# Side chains at the interface of a minibinder and an OmpR/PhoB-type domain

The target is an OmpR/PhoB-type domain-containing protein from Ktedonobacterales.

Target sequence: MIVSYEDVAQSRPQKHSVSVIGIRWNAKRRTIVIGDRTVTLTPTEYHLLCSLQYGVPITYTDLVRTVYNCALDEKVRIMLDKHIDRIRGKIRGSGIYVYCVLTYGYLLFDELLPEEEG

Starting binder: DMLRERIEPAIVLTEYAKEGKMNKEEVKRLLRYMARYFKIYASEEDAKIFEEEVEKLIKELDQ

A model of the two together, with the target as the first chain:
Amino acid sequence: MIVSYEDVAQSRPQKHSVSVIGIRWNAKRRTIVIGDRTVTLTPTEYHLLCSLQYGVPITYTDLVRTVYNCALDEKVRIMLDKHIDRIRGKIRGSGIYVYCVLTYGYLLFDELLPEEEG
Amino acid sequence: DMLRERIEPAIVLTEYAKEGKMNKEEVKRLLRYMARYFKIYASEEDAKIFEEEVEKLIKELDQ
């Protein structure tokens, strides 16, 4: 999906800090770097994590529409949860965490984000 | 657009806490987290607006 020209007016993460939440993104290789770890993701896993990169809870409906191009149903919801579980396994222990906002959707949570410092 | 995308989930989380579906202290932590995260990408003005909205919502949870 296209997020393109509205994003041009808004600064990308790389402008304010490299890895403020500890993630560096490589779209061509479908990899992320957290600290000194390199994590390889499938295309779907990468797209899901990218959809969450702005620290906003995203609904199940919006996630499946964006990543799978379909409507939410019981089968698709199970598939989403399975993909999220695989991402969780790949980034476990990194300080980055995909939090389930019960009955709403998912949120990318950075345990290392300073509380006061911003 | 980006501001609206943060305010809507913040309101939903606050309502969940009021309904007992989520722990109030946990929601306060999430709201503060969202405000800090938004500062990374947002203009200073938009970040301040969202921070103020978060503080209003946290005060609602303290009632």

Every structure and binding effect here is inferred by computation, not observed in an experiment.

## The two contact helices

We begin with Tyr33Glu + Tyr37Asn, on the binder's second helix. Tyr33 lies against target Leu107, Phe109, Asp110 and Leu113, and hydrogen-bonds to the backbone of Leu108 and Asp110. Tyr37 covers target Ile21, Gln53, Tyr54, Gly55 and Leu113, bonding to the Gln53 backbone. Once this variant is adopted, the binder is predicted to bind far more loosely. No reliable pose emerges, probably because smaller polar groups cannot replace rings on this largely nonpolar surface. The starting design remains the parent, our best so far.

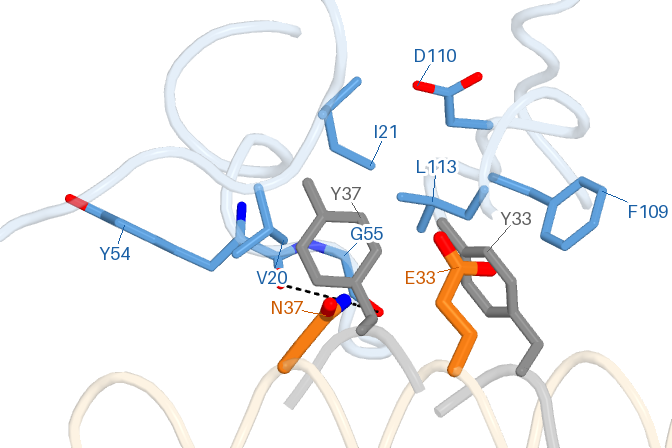
Tyr33Glu + Tyr37Asn near target Ile21, Tyr54, Phe109 and Leu113, with old side chains gray, new ones orange and target residues blue. Dashes in these pictures mark polar contacts in a single prediction; the text goes by what most predictions agree on, which may be fewer bonds.

The next step is Tyr16Leu + Ile40Leu. Tyr16, on the first helix, rests on target Tyr104, while Ile40, on the second, touches target Val20. With these swaps, the modelled binder holds the target more firmly. Leu16 keeps the Tyr104 contact, and Leu40 meets target Ile21 and Leu113 instead of Val20. Leucine may suit that greasy patch better, though either swap could supply the gain. Both enter the parent.

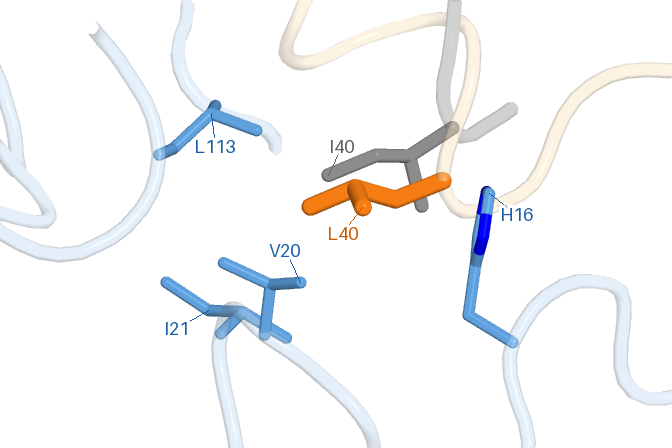
Ile40Leu beside target Val20, Ile21 and Leu113.

Glu5Arg reverses a charge on the first helix, where the glutamate only grazes target Val56. The mutation leaves predicted affinity about the same. Arginine also just brushes Val56, so charge seems to matter little at this fringe. We keep the parent.

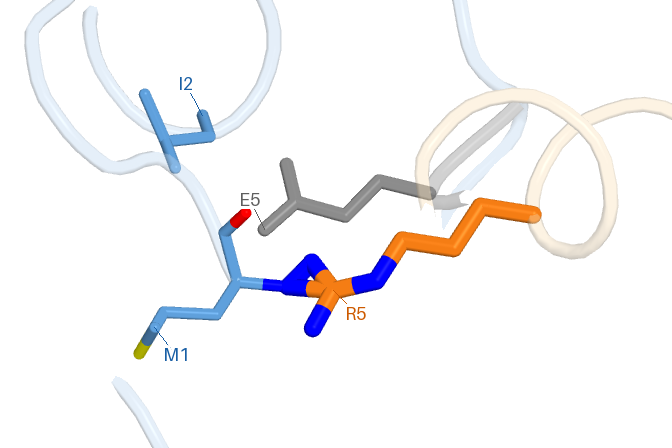
Glu5Arg with target Met1 and Ile2.

Further along that helix, Leu13Tyr replaces a leucine that leans on target Tyr104. Carrying this swap, the computed complex appears far less stable than the parent. The binder finds no dependable placement, perhaps because the longer, rigid ring has too little room. Leu13 stays.

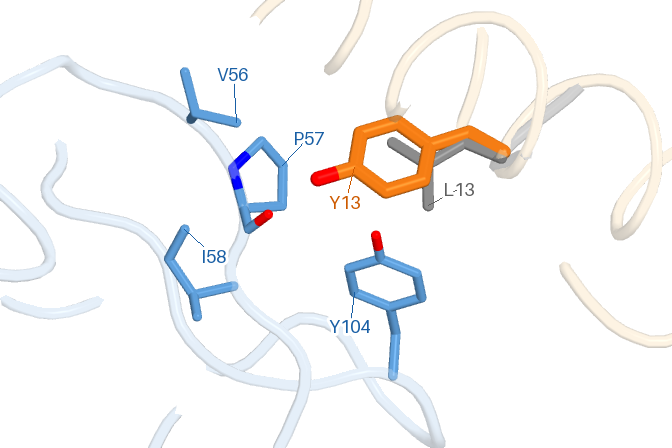
Leu13Tyr overlaid on the parent's pose, near target Val56, Pro57 and Tyr104.

Tyr33Phe + Tyr41Phe removes the hydroxyls from two second-helix rings. Tyr33 hydrogen-bonds to the backbone of target Leu108 and Asp110, and Tyr41 to that of target Tyr54. For this pair, predicted binding is much lower. The pose becomes uncertain even though both rings remain, which suggests that at least one hydroxyl helps position the helix. The parent keeps its tyrosines.

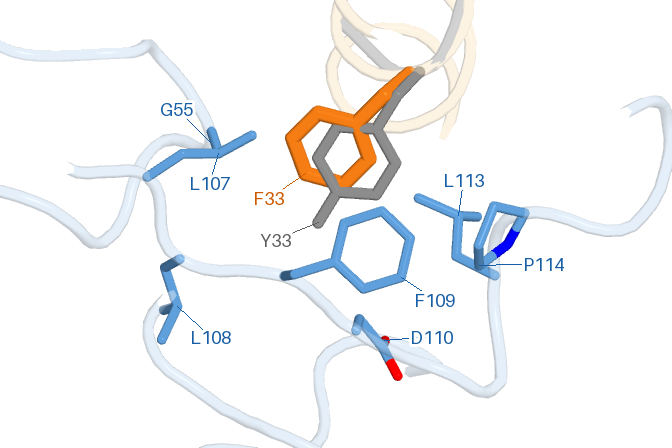
Tyr33Phe overlaid on the parent's pose, near target Leu108, Phe109 and Asp110.

## The edges of the contact surface

Ala42Ile sits in the loop after the binder's second helix, where alanine makes no lasting target contact. Once it is adopted, the binder is expected to bind more loosely. Isoleucine makes no lasting contact either, but the pose shifts. Binder Arg6 takes up a hydrogen bond to the target Tyr54 backbone as Tyr41 loses its own, and Tyr33 gains contact with target Asp110. The branched side chain may disturb the loop, so Ala42 stays.

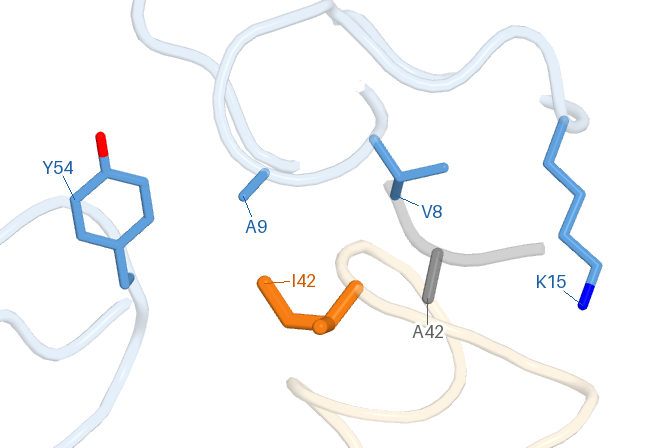
Ala42Ile with target Val8, Ala9, Lys15 and Tyr54.

Next comes Glu26Phe + Arg36Glu, both on the second helix. Glu26 hydrogen-bonds to target Tyr99, and Arg36 lies along target Leu113, Pro114 and Glu116. With these swaps, the modelled binder holds the target much less firmly. There is no trustworthy pose to inspect, but phenylalanine cannot make the Tyr99 bond, and Glu36 would bring negative charge to the target's acidic tail. Either could be responsible, and neither is kept.

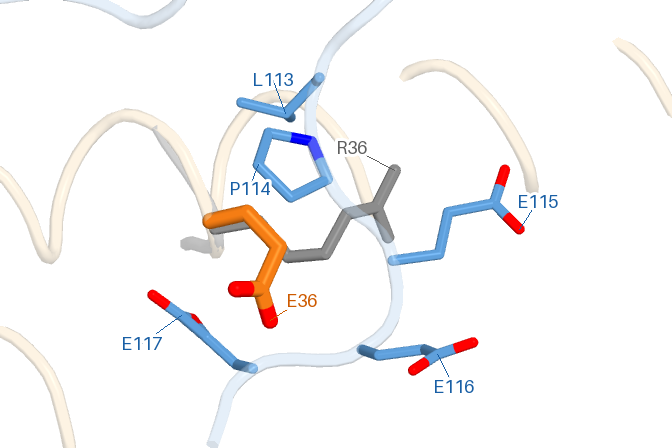
Arg36Glu beside target Leu113, Pro114, Glu115 and Glu116.

Arg6Tyr changes a first-helix residue that rests against target Val56. The mutation severely compromises predicted affinity. The binder no longer docks convincingly. A stiff ring may fit poorly where a flexible arginine can bend away, and the parent is unchanged.

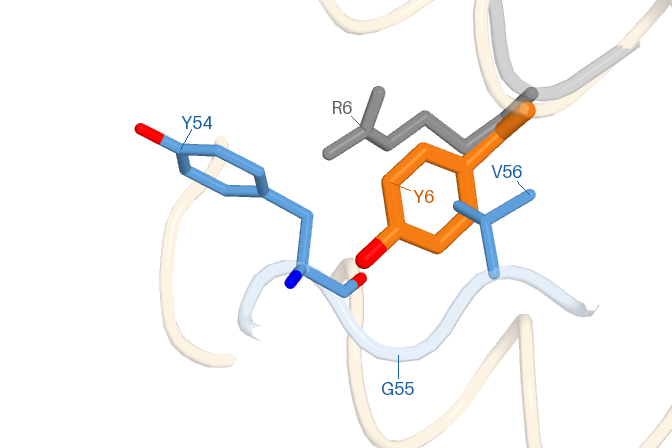
Arg6Tyr overlaid on the parent's pose, near target Tyr54, Gly55 and Val56.

Arg6Phe + Glu44Asp revisits that contact with target Val56 and also shortens a third-helix residue with no regular target partner. Carrying both, the computed complex appears far less stable than the parent. Again the placement is unreliable, consistent with a ring being awkward at position 6, although Asp44 may contribute. We drop both swaps.

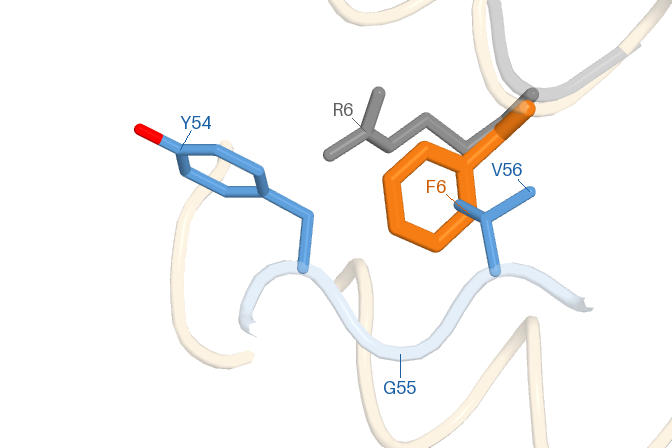
Arg6Phe overlaid on the parent's pose, near target Tyr54, Gly55 and Val56.

Back on the second helix, we have Arg32Lys + Arg36Val. Arg32 has no consistent target contact, whereas Arg36 stretches over target Leu113, Pro114 and Glu116. For this pair, predicted binding is lower. Lys32 stays out of the interface, and Val36 reaches only Leu113. Losing length and positive charge beside the acidic tail is the likelier cause, and the parent retains both arginines.

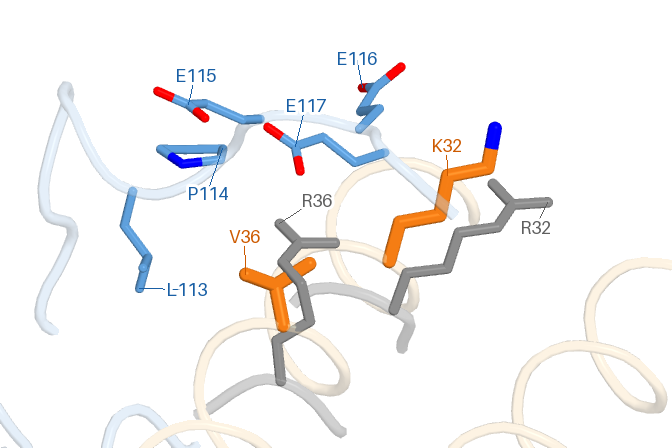
Arg32Lys + Arg36Val with the target tail from Leu113 to Glu117.

## The surface around target Val56 and Pro57

Met34Trp enlarges the second-helix residue that sits on target Pro57. Once this variant is adopted, the binder is predicted to bind far more loosely. No credible pose remains. Methionine is slender and flexible, and may fit a space that the broad indole cannot, so it stays.

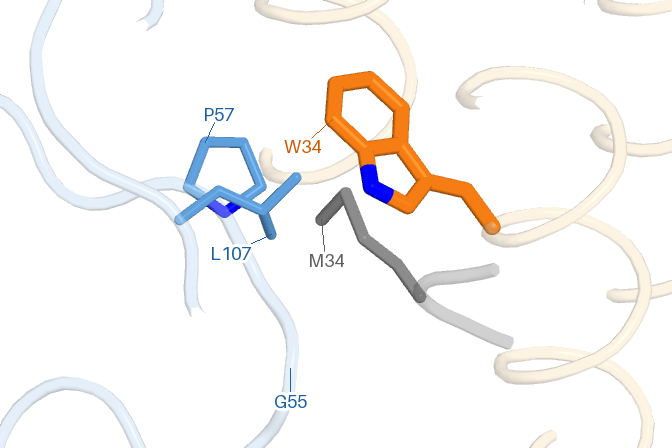
Met34Trp near target Gly55, Pro57 and Leu107.

The following step is Arg6Asp + Tyr33Leu. Arg6 touches target Val56, while Tyr33 covers target Leu107, Phe109 and Leu113 and bonds to the nearby backbone. With these swaps, the modelled binder holds the target much less firmly. Its position is poorly defined. Leucine lacks the hydroxyl, like the earlier replacements for Tyr33, but aspartate's charge beside nonpolar Val56 could also hurt. The parent stands.

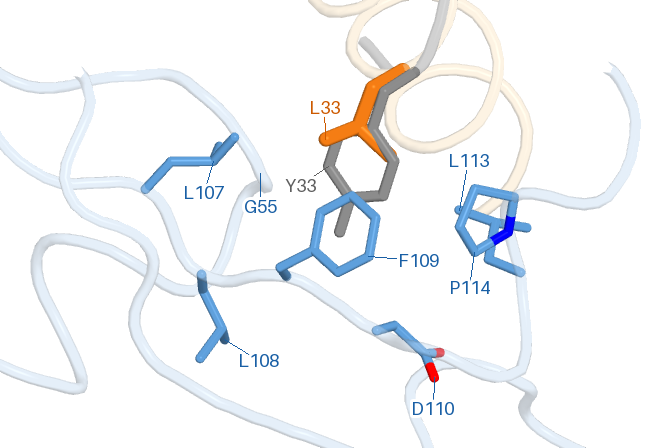
Tyr33Leu overlaid on the parent's pose, near target Leu107, Phe109 and Leu113.

Pro9Ala + Met34Phe alters both contact helices, where Pro9 meets target Val56 and Met34 meets target Pro57. The double mutation sharply compromises predicted affinity. No settled pose is found. Phenylalanine may share tryptophan's difficulty in fitting, while alanine could change both the Val56 contact and the first helix's shape. Neither is carried forward.

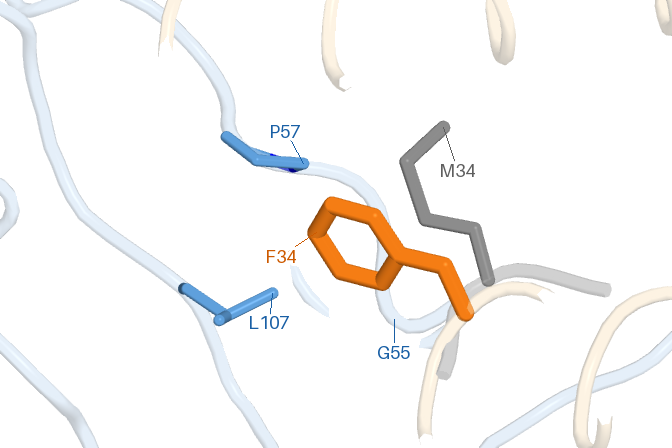
Met34Phe near target Gly55, Pro57 and Leu107.

## The amino terminus and the third helix

Asp1Asn neutralizes the side chain of the binder's first residue, which has no persistent target contact. Carrying it, the computed complex appears more stable than the parent. Asparagine has no persistent partner either, so the contacts do not explain the gain. Asn1 joins the parent.

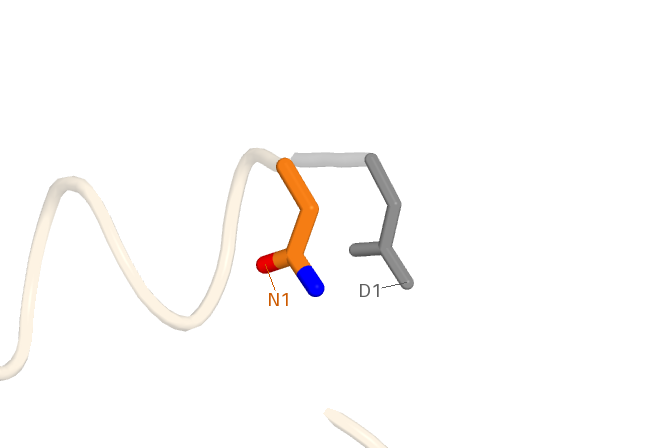
Asp1Asn, with no target residue close enough to draw.

Then comes Arg6Asn + Glu51Lys. Arg6 lies against target Val56, and Glu51, on the third helix, has no stable target partner. For this pair, predicted binding is higher. Lys51 forms a salt bridge with target Glu116, Asn6 only skims Val56, and binder Met2 now rests on target Tyr54. The charge pairing is an appealing explanation, and small, neutral asparagine may avoid the problems of a ring or an acid at position 6. We cannot divide the credit, and both swaps enter the parent.

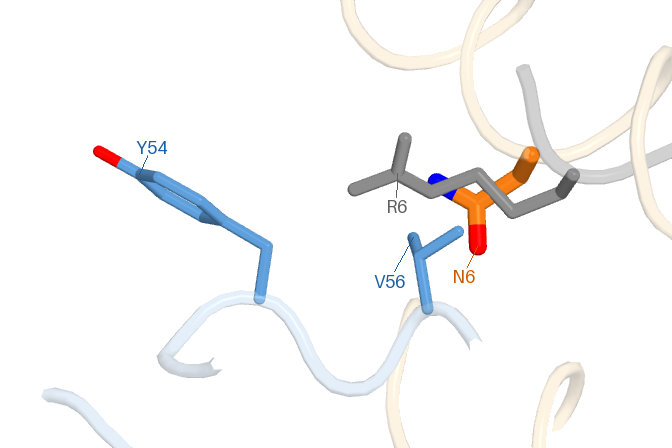
Arg6Asn beside target Tyr54 and Val56.

## The patch around target Tyr54

In Tyr37His + Lys51His, we replace the lysine paired with target Glu116 and the tyrosine that spans target Val20, Ile21, Gln53, Tyr54, Gly55 and Leu113. Once this variant is adopted, the binder is expected to bind far more loosely. His37 touches only Val20, Tyr54 and Gly55, and its backbone partner is Tyr54 instead of Gln53. His51 loses the salt bridge, and binder Arg36 leaves target Leu113. Binder Pro9, Val12 and Leu30 gain contacts with target Pro57, Tyr104 and Tyr99 respectively, apparently too little to offset a smaller ring and a lost charge pair. The parent is unchanged.

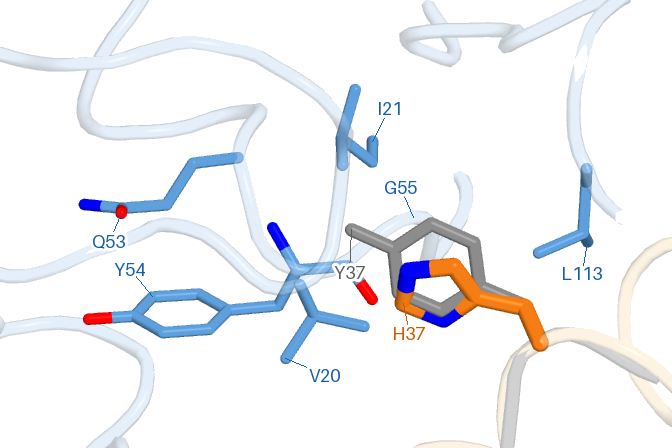
Tyr37His with the parent overlaid on the new pose, near target Val20, Ile21, Gln53 and Tyr54.

Met34Lys + Tyr41Gly changes the methionine on target Pro57 and the tyrosine that both touches target Tyr54 and bonds to its backbone. With these swaps, the modelled binder holds the target much less firmly. No clear pose survives. Lysine probably brings charge into a nonpolar contact, while glycine removes the side chain and may loosen the helix. We discard both.

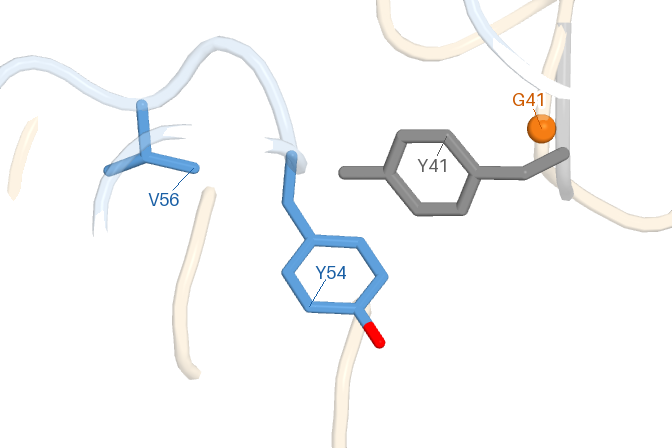
Tyr41Gly overlaid on the parent's pose, near target Tyr54 and Val56.

Met34Leu + Tyr37Phe makes two conservative changes, at the contact with target Pro57 and at the ring bonded to the target Gln53 backbone. The double mutation greatly compromises predicted affinity. The docking is again uncertain. Leucine branches where methionine does not, and phenylalanine lacks the hydroxyl, so either shape or hydrogen bonding could be at fault. The parent remains.

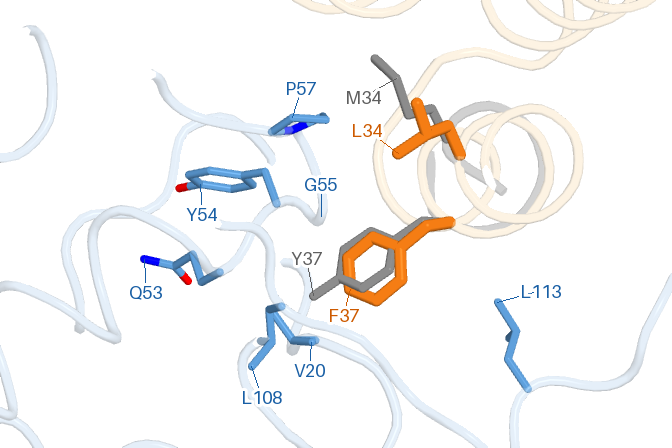
Met34Leu + Tyr37Phe near target Gln53, Tyr54, Pro57 and Leu113.

## What this target wants

The best design carries Asp1Asn + Arg6Asn + Tyr16Leu + Ile40Leu + Glu51Lys. It is predicted to bind far better than the start, with a confidently modelled interface.

Final binder: NMLRENIEPAIVLTELAKEGKMNKEEVKRLLRYMARYFKLYASEEDAKIFKEEVEKLIKELDQ

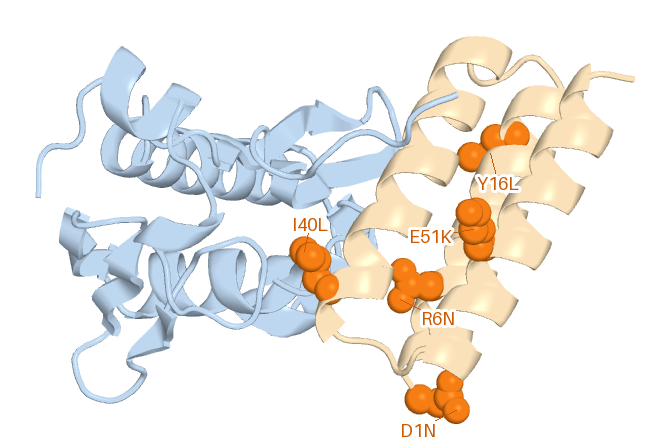
The final complex, with the target pale blue, the binder pale orange and side chains that differ from the start as orange spheres.

The predictions favor an interface built on the binder's second helix. Tyr33, Tyr37 and Tyr41 combine packing with hydrogen bonds to the target backbone, and every variant replacing any of them fares far worse, though always with another swap present. Flexible, nonpolar Met34 suits target Pro57, Leu40 fits against target Ile21 and Leu113, and Glu26 offers a hydrogen bond to target Tyr99.

Around that core, they favor Leu13 and Leu16 against target Tyr104, Pro9 against target Val56, and long, positive side chains at binder positions 36 and 51, facing the acidic tail. The best design also has neutral asparagines at positions 1 and 6, while position 5 accepts either charge.

In the binder, the predictions argue against aromatic rings at positions 6, 13 and 34, branched bulk at 42, short or acidic residues at 36, and giving up the hydroxyls of the interface tyrosines.